The target is the ABC-three component systems C-terminal domain-containing protein from Bacteroidota.

Target sequence: MIEQANNGAGNQYAALRDINIVEQSAKITSNFSEIINILGEQLGVNDSADSLPSSPFSPEDKISYNNVTTYKEIIDEFKVFVGKLSMIYNEYDKQGLNTTANTLLNIKLTYLKIKSKLLKENPSKNAIDVIRENADGIFLEVENQLFNEIKNSSNITASRDVINISLQVIMIDAFMRCKILEEPIKHVAS

Starting minibinder sequence: SQEEYASQVKFNDSQKEQVDEQLDENKSLMRGFQRFKGSSPKKEERFNKFLMFRLKHFVKRLLQ

Predicted starting complex, target first:
């Protein structure tokens, strides 16, 4: 926001104003948009890969623990594409860019902000009960925030139809990686 | 239908514009689903339930 112009000599007010003008006139890139540009090509045209699935925590356990209902059908329908996303993430990891880690952290932070707000609105209720009562809504709220970042980014080239479907795959992969909703508690007595 | 549900709710002009945008987003999702999943009537029926949930959730938040 102000990181470049703070080094300017002279009038600090003029430097701050210049930074604000630049920020208002320019969009920034998003890692989600770069991923979607690639993923969209692979979903519809180049689907020869039976890629290895990621090693997620069991989707069924997460669905049941969090009481996911409406999104359950979407998860079941689109989880077959998670392997294609894993291939893209692995390619970024080979380049040493930490794109996978930063992308998943962004999703996790988005979820945690939504969770924090929801729990503050329900202070007398048990946290997991609040989450279970709102699981599908939380999923949708995460999606909405990521969609807004993507559509407002400078580097998105995919069509709206491709963005919307590709974002479902990104969301489902993140859910399977325990970045959205709560991780189930393992059986303690085993 | 989604359009029938939306027509049953009173919206001011700003809210109606937002609802119309959400309806367009849902149409985009259905077109994308059909393109990538080679849809069947059963799958489309389930996907329409998902789209209806999205619309109802949006409307509920809009009217708060």
């Amino acid at each position: 926001m102000i990181e470049q112009a703070n080094n300017g000599a002279g009038n600090q007010y003029a430097a701050l104003r210049d930074i604000n003008i630049v920020e208002q006139s320019a969009k920034i890139t998003s890692n989600f948009s770069e991923i979607i540009n690639i993923l969209g090509e692979q979903l519809g045209v180049n689907d020869s890969a039976d890629s290895l699935p990621s090693s997620p925590f069991s989707p069924e356990d997460k669905i049941s623990y969090n009481n996911v209902t409406t999104y359950k059908e979407i998860i079941d329908e689109f989880k077959v594409f998670v392997g294609k996303l894993s291939m893209i993430y692995n390619e970024y990891d080979k380049q040493g860019l930490n794109t996978t880690a930063n992308t998943l952290l962004n999703i996790k932070l988005t979820y945690l902000k939504i969770k924090s707000k929801l729990l503050k609105e329900n202070p007398s209720k048990n946290a997991i009960d609040v989450i279970r009562e709102n699981a599908d809504g939380i999923f949708l709220e995460v999606e909405n925030q990521l969609f807004n970042e993507i559509k407002n980014s400078s580097n998105i080239t995919a069509s709206r139809d491709v963005i919307n479907i590709s974002l479902q795959v990104i969301m489902i992969d993140a859910f399977m990686r325990c970045k959205i909703l709560e991780e189930p508690i393992k059986h303690v007595a085993s | 239908s989604q359009e029938e549900y939306a027509s049953q709710v009173k919206f001011n002009d700003s809210q109606k514009e937002q609802v119309d945008e959400q309806l367009d987003e849902n149409k985009s999702l259905m077109r994308g689903f059909q393109r990538f999943k080679g849809s069947s009537p059963k799958k489309e029926e389930r996907f329409n339930k998902f789209l209806m949930f999205r619309l109802k959730h949006f409307v509920k938040r809009l009217l708060q």

Every structure and binding outcome here comes from prediction, not measurement.

Should we expect two binder mutations, L to F at position 29 and F to W at position 50, to boost binding? No, a large decline is predicted. In the parent sequence, our best design so far, L29 on helix 2 rests against target N164 and Q168, and F50 on helix 3 against target T70, Y71 and I74. The variant cannot be placed reliably on the target. Perhaps the larger rings do not fit, but we cannot blame either alone.

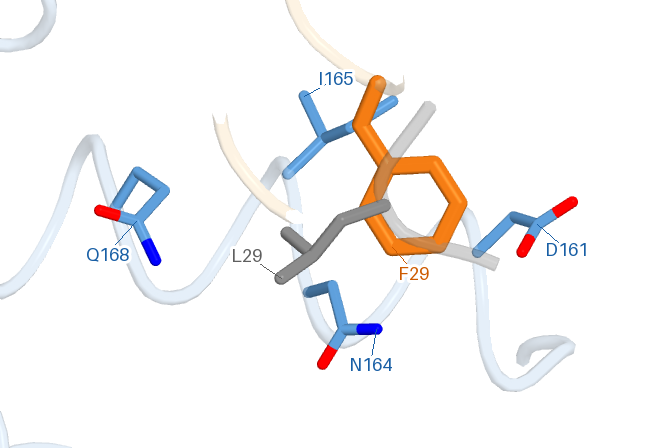
L to F at binder position 29 near target D161, N164, I165 and Q168, with the old side chain gray, the new one orange and target residues blue. These views use one predicted model apiece and draw its polar contacts as dashes; the text follows the consensus of the predictions, so the two can differ.

What's the binding outcome of E to W at position 25 with F to V at position 50? A large predicted reduction. Binder E25 lies against target F147 in the parent sequence, while the variant has no trustworthy bound structure. Valine may be too small to replace the binder's F50 ring, though the tryptophan could also be responsible.

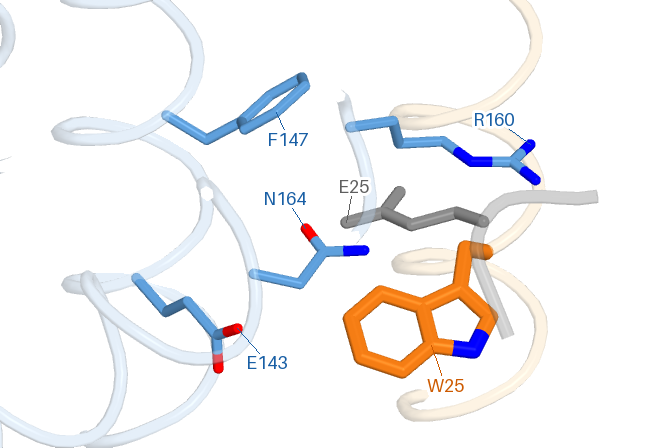
E to W at binder position 25, with target E143, F147, R160 and N164.

Is binding lower or higher after K to E at position 43? Neither; it is predicted to be essentially the same, and we keep the parent sequence. On helix 3, a salt bridge to target E77 gives way to two neighboring negative charges. That bridge apparently contributes little.

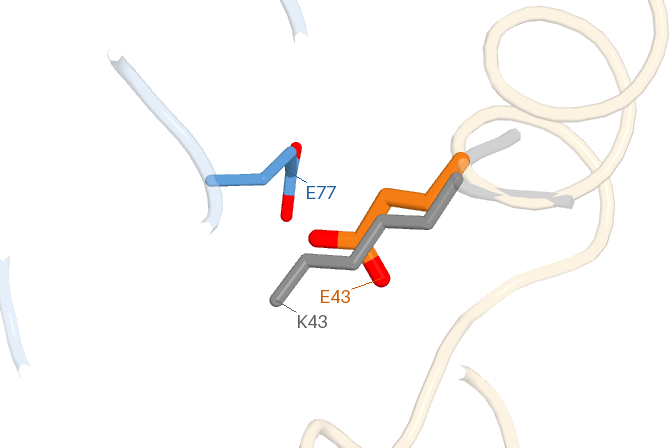
K to E at binder position 43, beside target E77.

Would a variant with E to Q at position 21 outcompete the parent sequence? No, it is predicted to lose badly. Binder E21, on helix 2, only grazes target K151, and glutamine finds no lasting partner. Elsewhere, binder L29 leaves target Q168, and binder K37 loses its hydrogen bond to the backbone of target E77. The local contacts do not explain so large a drop.

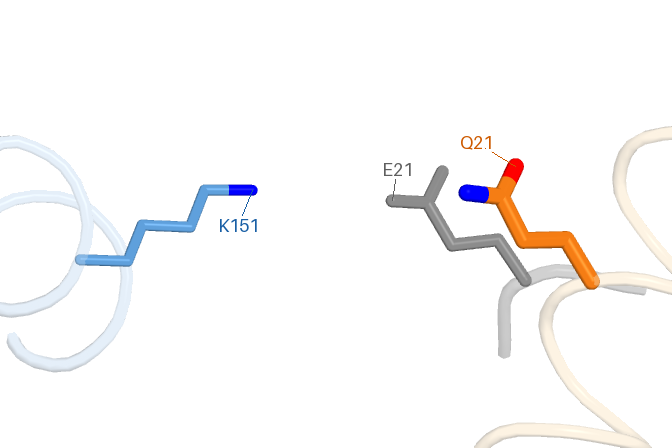
E to Q at binder position 21, beside target K151.

Should we expect R to S at position 35 to strengthen binding? No, expect a decline. This helix 2 arginine just brushes target S159 and V162, and serine makes no consistent contact. Binder F36 shifts from target G44 toward F78 and F81, while binder K37 loses some of its hold on target E77, so the cost may be indirect.

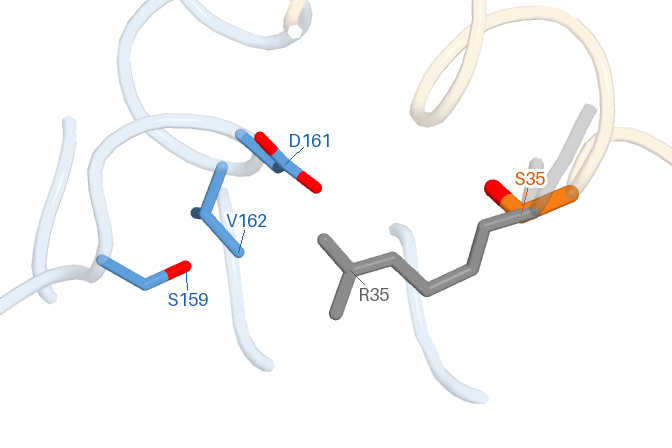
R to S at binder position 35, with target S159, D161 and V162.

What does F to Y at position 33 do to binding? It sharply reduces it in the prediction. Binder F33, on helix 2, sits against target E77 and F78, and adding just a hydroxyl leaves no dependable bound arrangement. The site may lack either the room or a hydrogen-bond partner for that group.

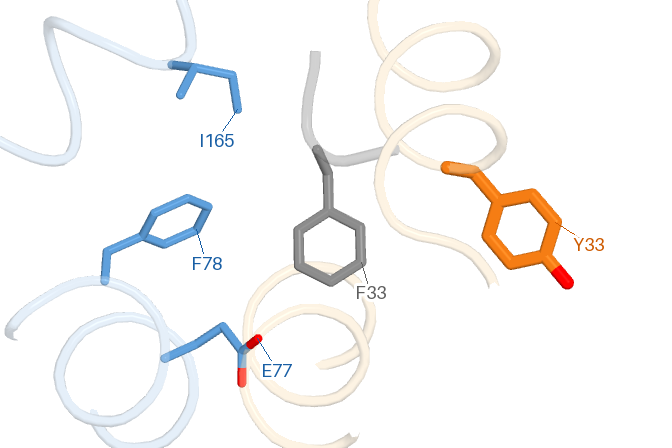
F to Y at binder position 33, overlaid on the earlier design's pose, with target E77, F78 and I165.

Is binding lower or higher after G to V at position 32? Much lower, by prediction. Valine presses against target D161 and I165, which glycine hardly reaches, but binder L29 loses target Q168 and binder F36 loses target G44. The added bulk plausibly wedges helix 2 out of place: a new contact can cost existing ones.

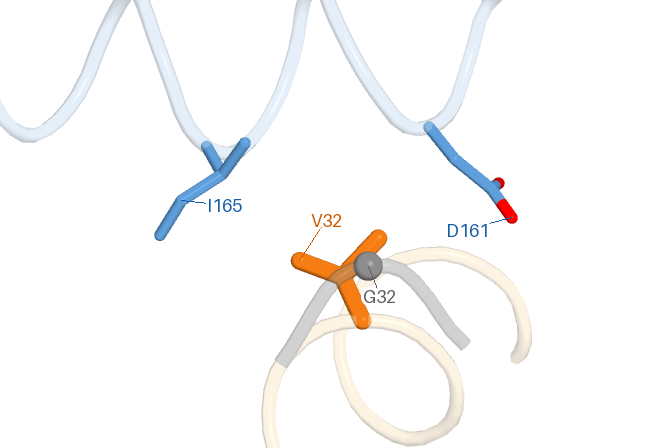
G to V at binder position 32, with target D161 and I165.

Would F to Y at position 50 let a variant beat the parent sequence? No, it is expected to fall far behind. Tyrosine gains hydrogen bonds to target E143 and Q168 but gives up target T70. Binder L29 also loses target Q168, and binder K37 its salt bridge to target E77. Accommodating the hydroxyl seems to disturb more than the new bonds repay.

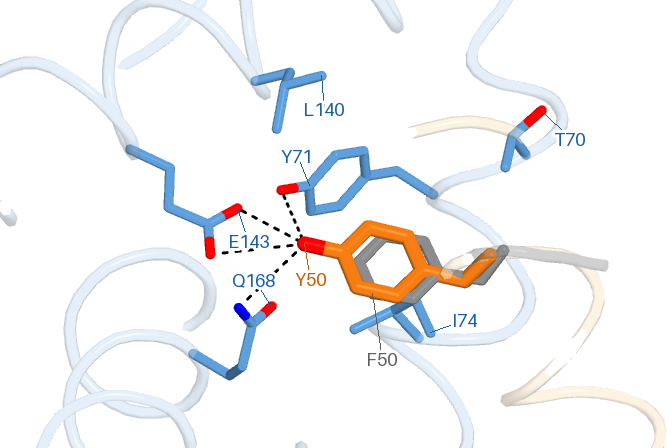
F to Y at binder position 50, with target T70, Y71, I74, L140, E143 and Q168.

Should we expect a boost from E to R at position 25 with R to K at position 61? Yes, stronger binding is predicted, and both mutations enter the parent sequence. Binder R25 keeps the contact with target F147 and adds a salt bridge to target E143 and hydrogen bonds to N144 and N164. On helix 3, K61 retains the bridge to target E141 without arginine's close approach to the positive target K117. Binder D24 also pairs with target R160. Better charge matching probably helps, though we cannot divide the credit.

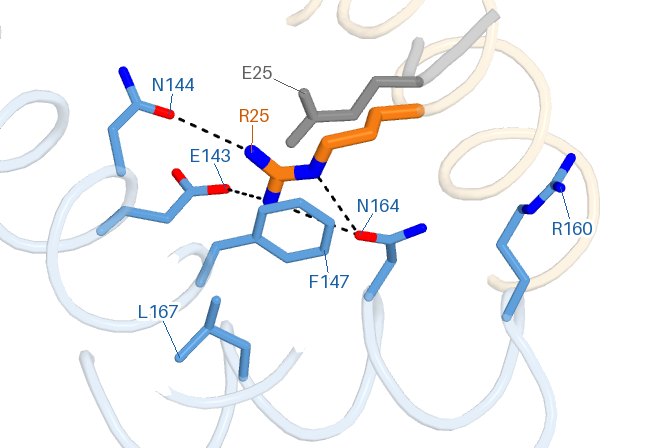
E to R at binder position 25, with target E143, N144, F147, R160 and N164.

What's the binding outcome of Q to F at position 22? A predicted improvement, which we carry forward. Glutamine on helix 2 scarcely meets target N144, whereas phenylalanine settles against target L140. Binder F33 also gains target I74 and I165, although binder R25 loses its bond to target N164. Covering more hydrophobic surface is the likely benefit.

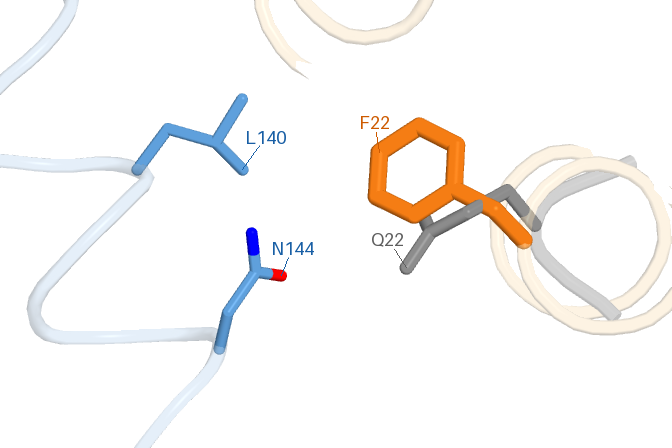
Q to F at binder position 22, with target L140 and N144.

Is binding lower or higher after R to Q at position 25 with K to Y at position 37? Far lower, as modelled. Both helix 2 positions lose their positive charge, and with it their salt bridges to target E143 and E77, respectively. Binder F22 also leaves target L140. Glutamine's bond to target N164 and tyrosine's contact with target F81 apparently cannot compensate, but neither mutation is tested alone.

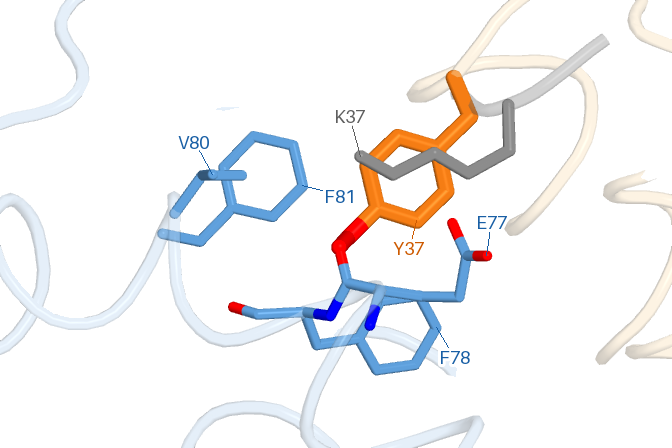
K to Y at binder position 37, with target E77, F78, V80 and F81.

Would a variant with R to K at position 46 and F to Q at position 47 outcompete the parent sequence? Plausibly not; they are predicted to be evenly matched, so the parent sequence stays. On helix 3, lysine keeps the salt bridge to target E73 but not to E77, and glutamine gives up the ring's contact with target I74. Those interactions look dispensable here.

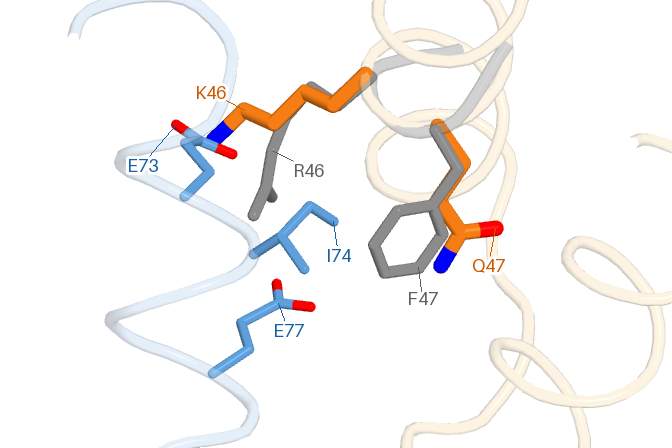
R to K at binder position 46 and F to Q at position 47, with target E73, I74 and E77.

Should we expect R to L at position 54 to boost binding? No, expect a steep decline. Binder R54, on helix 3, hydrogen-bonds to target Y71, lies along L140 and forms a salt bridge with E143. With leucine, no convincing complex emerges. A shorter, purely hydrophobic side chain cannot make those polar links, which probably explains the loss.

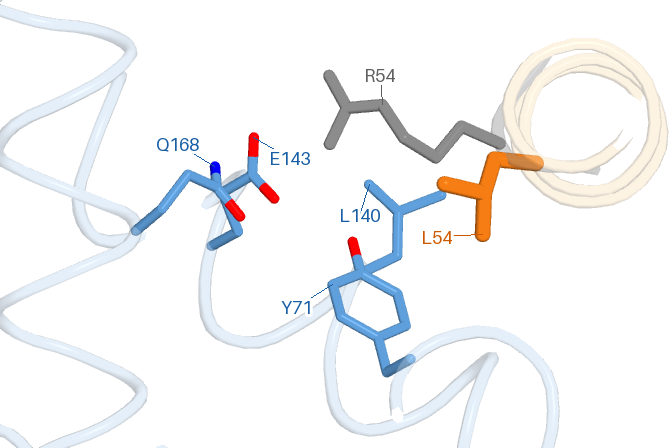
R to L at binder position 54, overlaid on the earlier design's pose, with target Y71, L140, E143 and Q168.

What happens to binding with E to A at position 21 and D to Y at position 24? No meaningful shift is predicted, and neither is kept. In the current parent sequence, these helix 2 acids pair with target K151 and R160, respectively, while their replacements make no stable contact. Such bridges may add little because water competes for the charges.

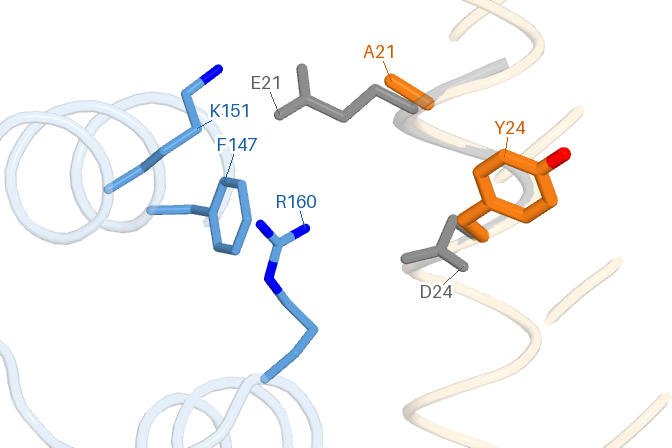
E to A at binder position 21 and D to Y at position 24, with target F147, K151 and R160.

Is binding lower or higher after E to N at position 21 alone? Neither; the prediction is about level, and the parent sequence stands. The bridge to target K151 again disappears without evident cost. Charge loss is therefore a poor explanation for the earlier glutamine result, although that arose in a different parent sequence.

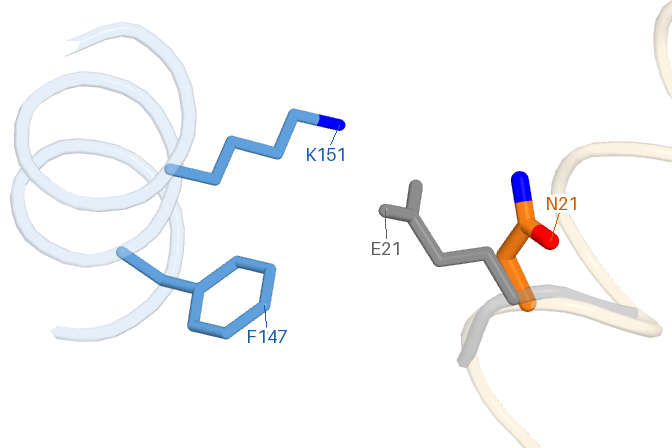
E to N at binder position 21, with target F147 and K151.

Would R to Y at position 46 give a variant the edge? Plausibly not; predicted binding is comparable, so we leave it out. Tyrosine forfeits the salt bridges to target E73 and E77, yet still leans on E73 and hydrogen-bonds to its backbone. This binder position does not seem to require a charge.

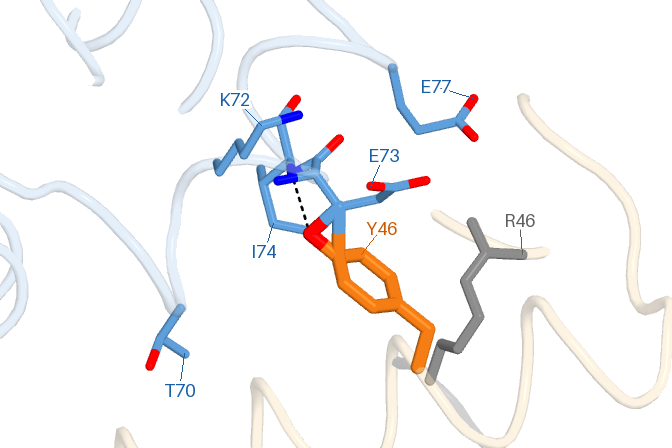
R to Y at binder position 46, with target T70, K72, E73, I74 and E77.

Should we expect better binding from S to P at position 28 with K to L at position 37? No, a large decline is predicted. Binder S28 hydrogen-bonds to target D161, N164 and the backbone of R160, whereas proline merely skims D161 and may distort helix 2. Leucine reaches target F81 but loses lysine's polar links to target E77. Either mutation, or both, could do the damage.

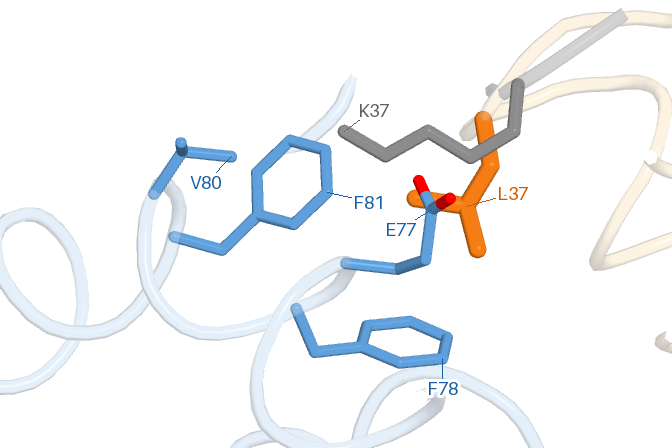
K to L at binder position 37, with target E77, F78, V80 and F81.

The best design overall carries Q to F at position 22, E to R at position 25 and R to K at position 61. It is predicted to bind far better than the start, with a confidently modelled interface.

Final sequence: SQEEYASQVKFNDSQKEQVDEFLDRNKSLMRGFQRFKGSSPKKEERFNKFLMFRLKHFVKKLLQ

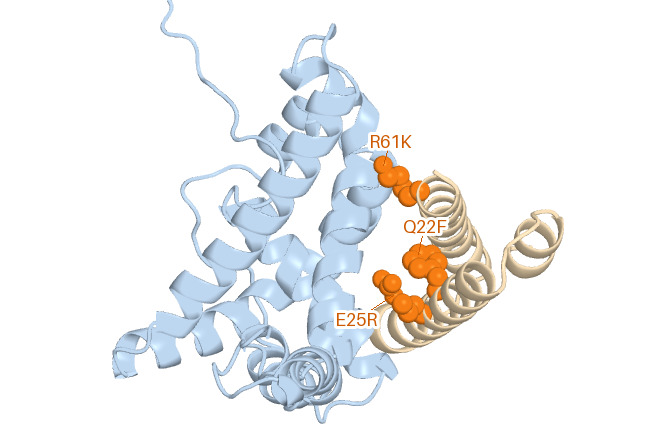
The whole final complex, with the target pale blue, the binder pale orange and side chains that differ from the start as orange spheres.

So what does this target want from a binder? The predictions favor closely fitted hydrophobic side chains on helices 2 and 3: binder F22 on target L140, binder F33 on target I74, F78 and I165, and binder F50 on target T70, Y71 and I74. They also favor positive charges facing the target's acids, most clearly binder R54 at target E143. Support for binder R25, K37 and K61, like that for the small, polar S28 and aliphatic L29, comes only from paired mutations.

The predictions argue against adding hydroxyls to the rings at binder positions 33 and 50, adding bulk at G32, or shortening R35 to serine. Binder positions 24, 43, 46 and 47 tolerate the replacements tried, while position 21 gives mixed results, with glutamine the one to avoid.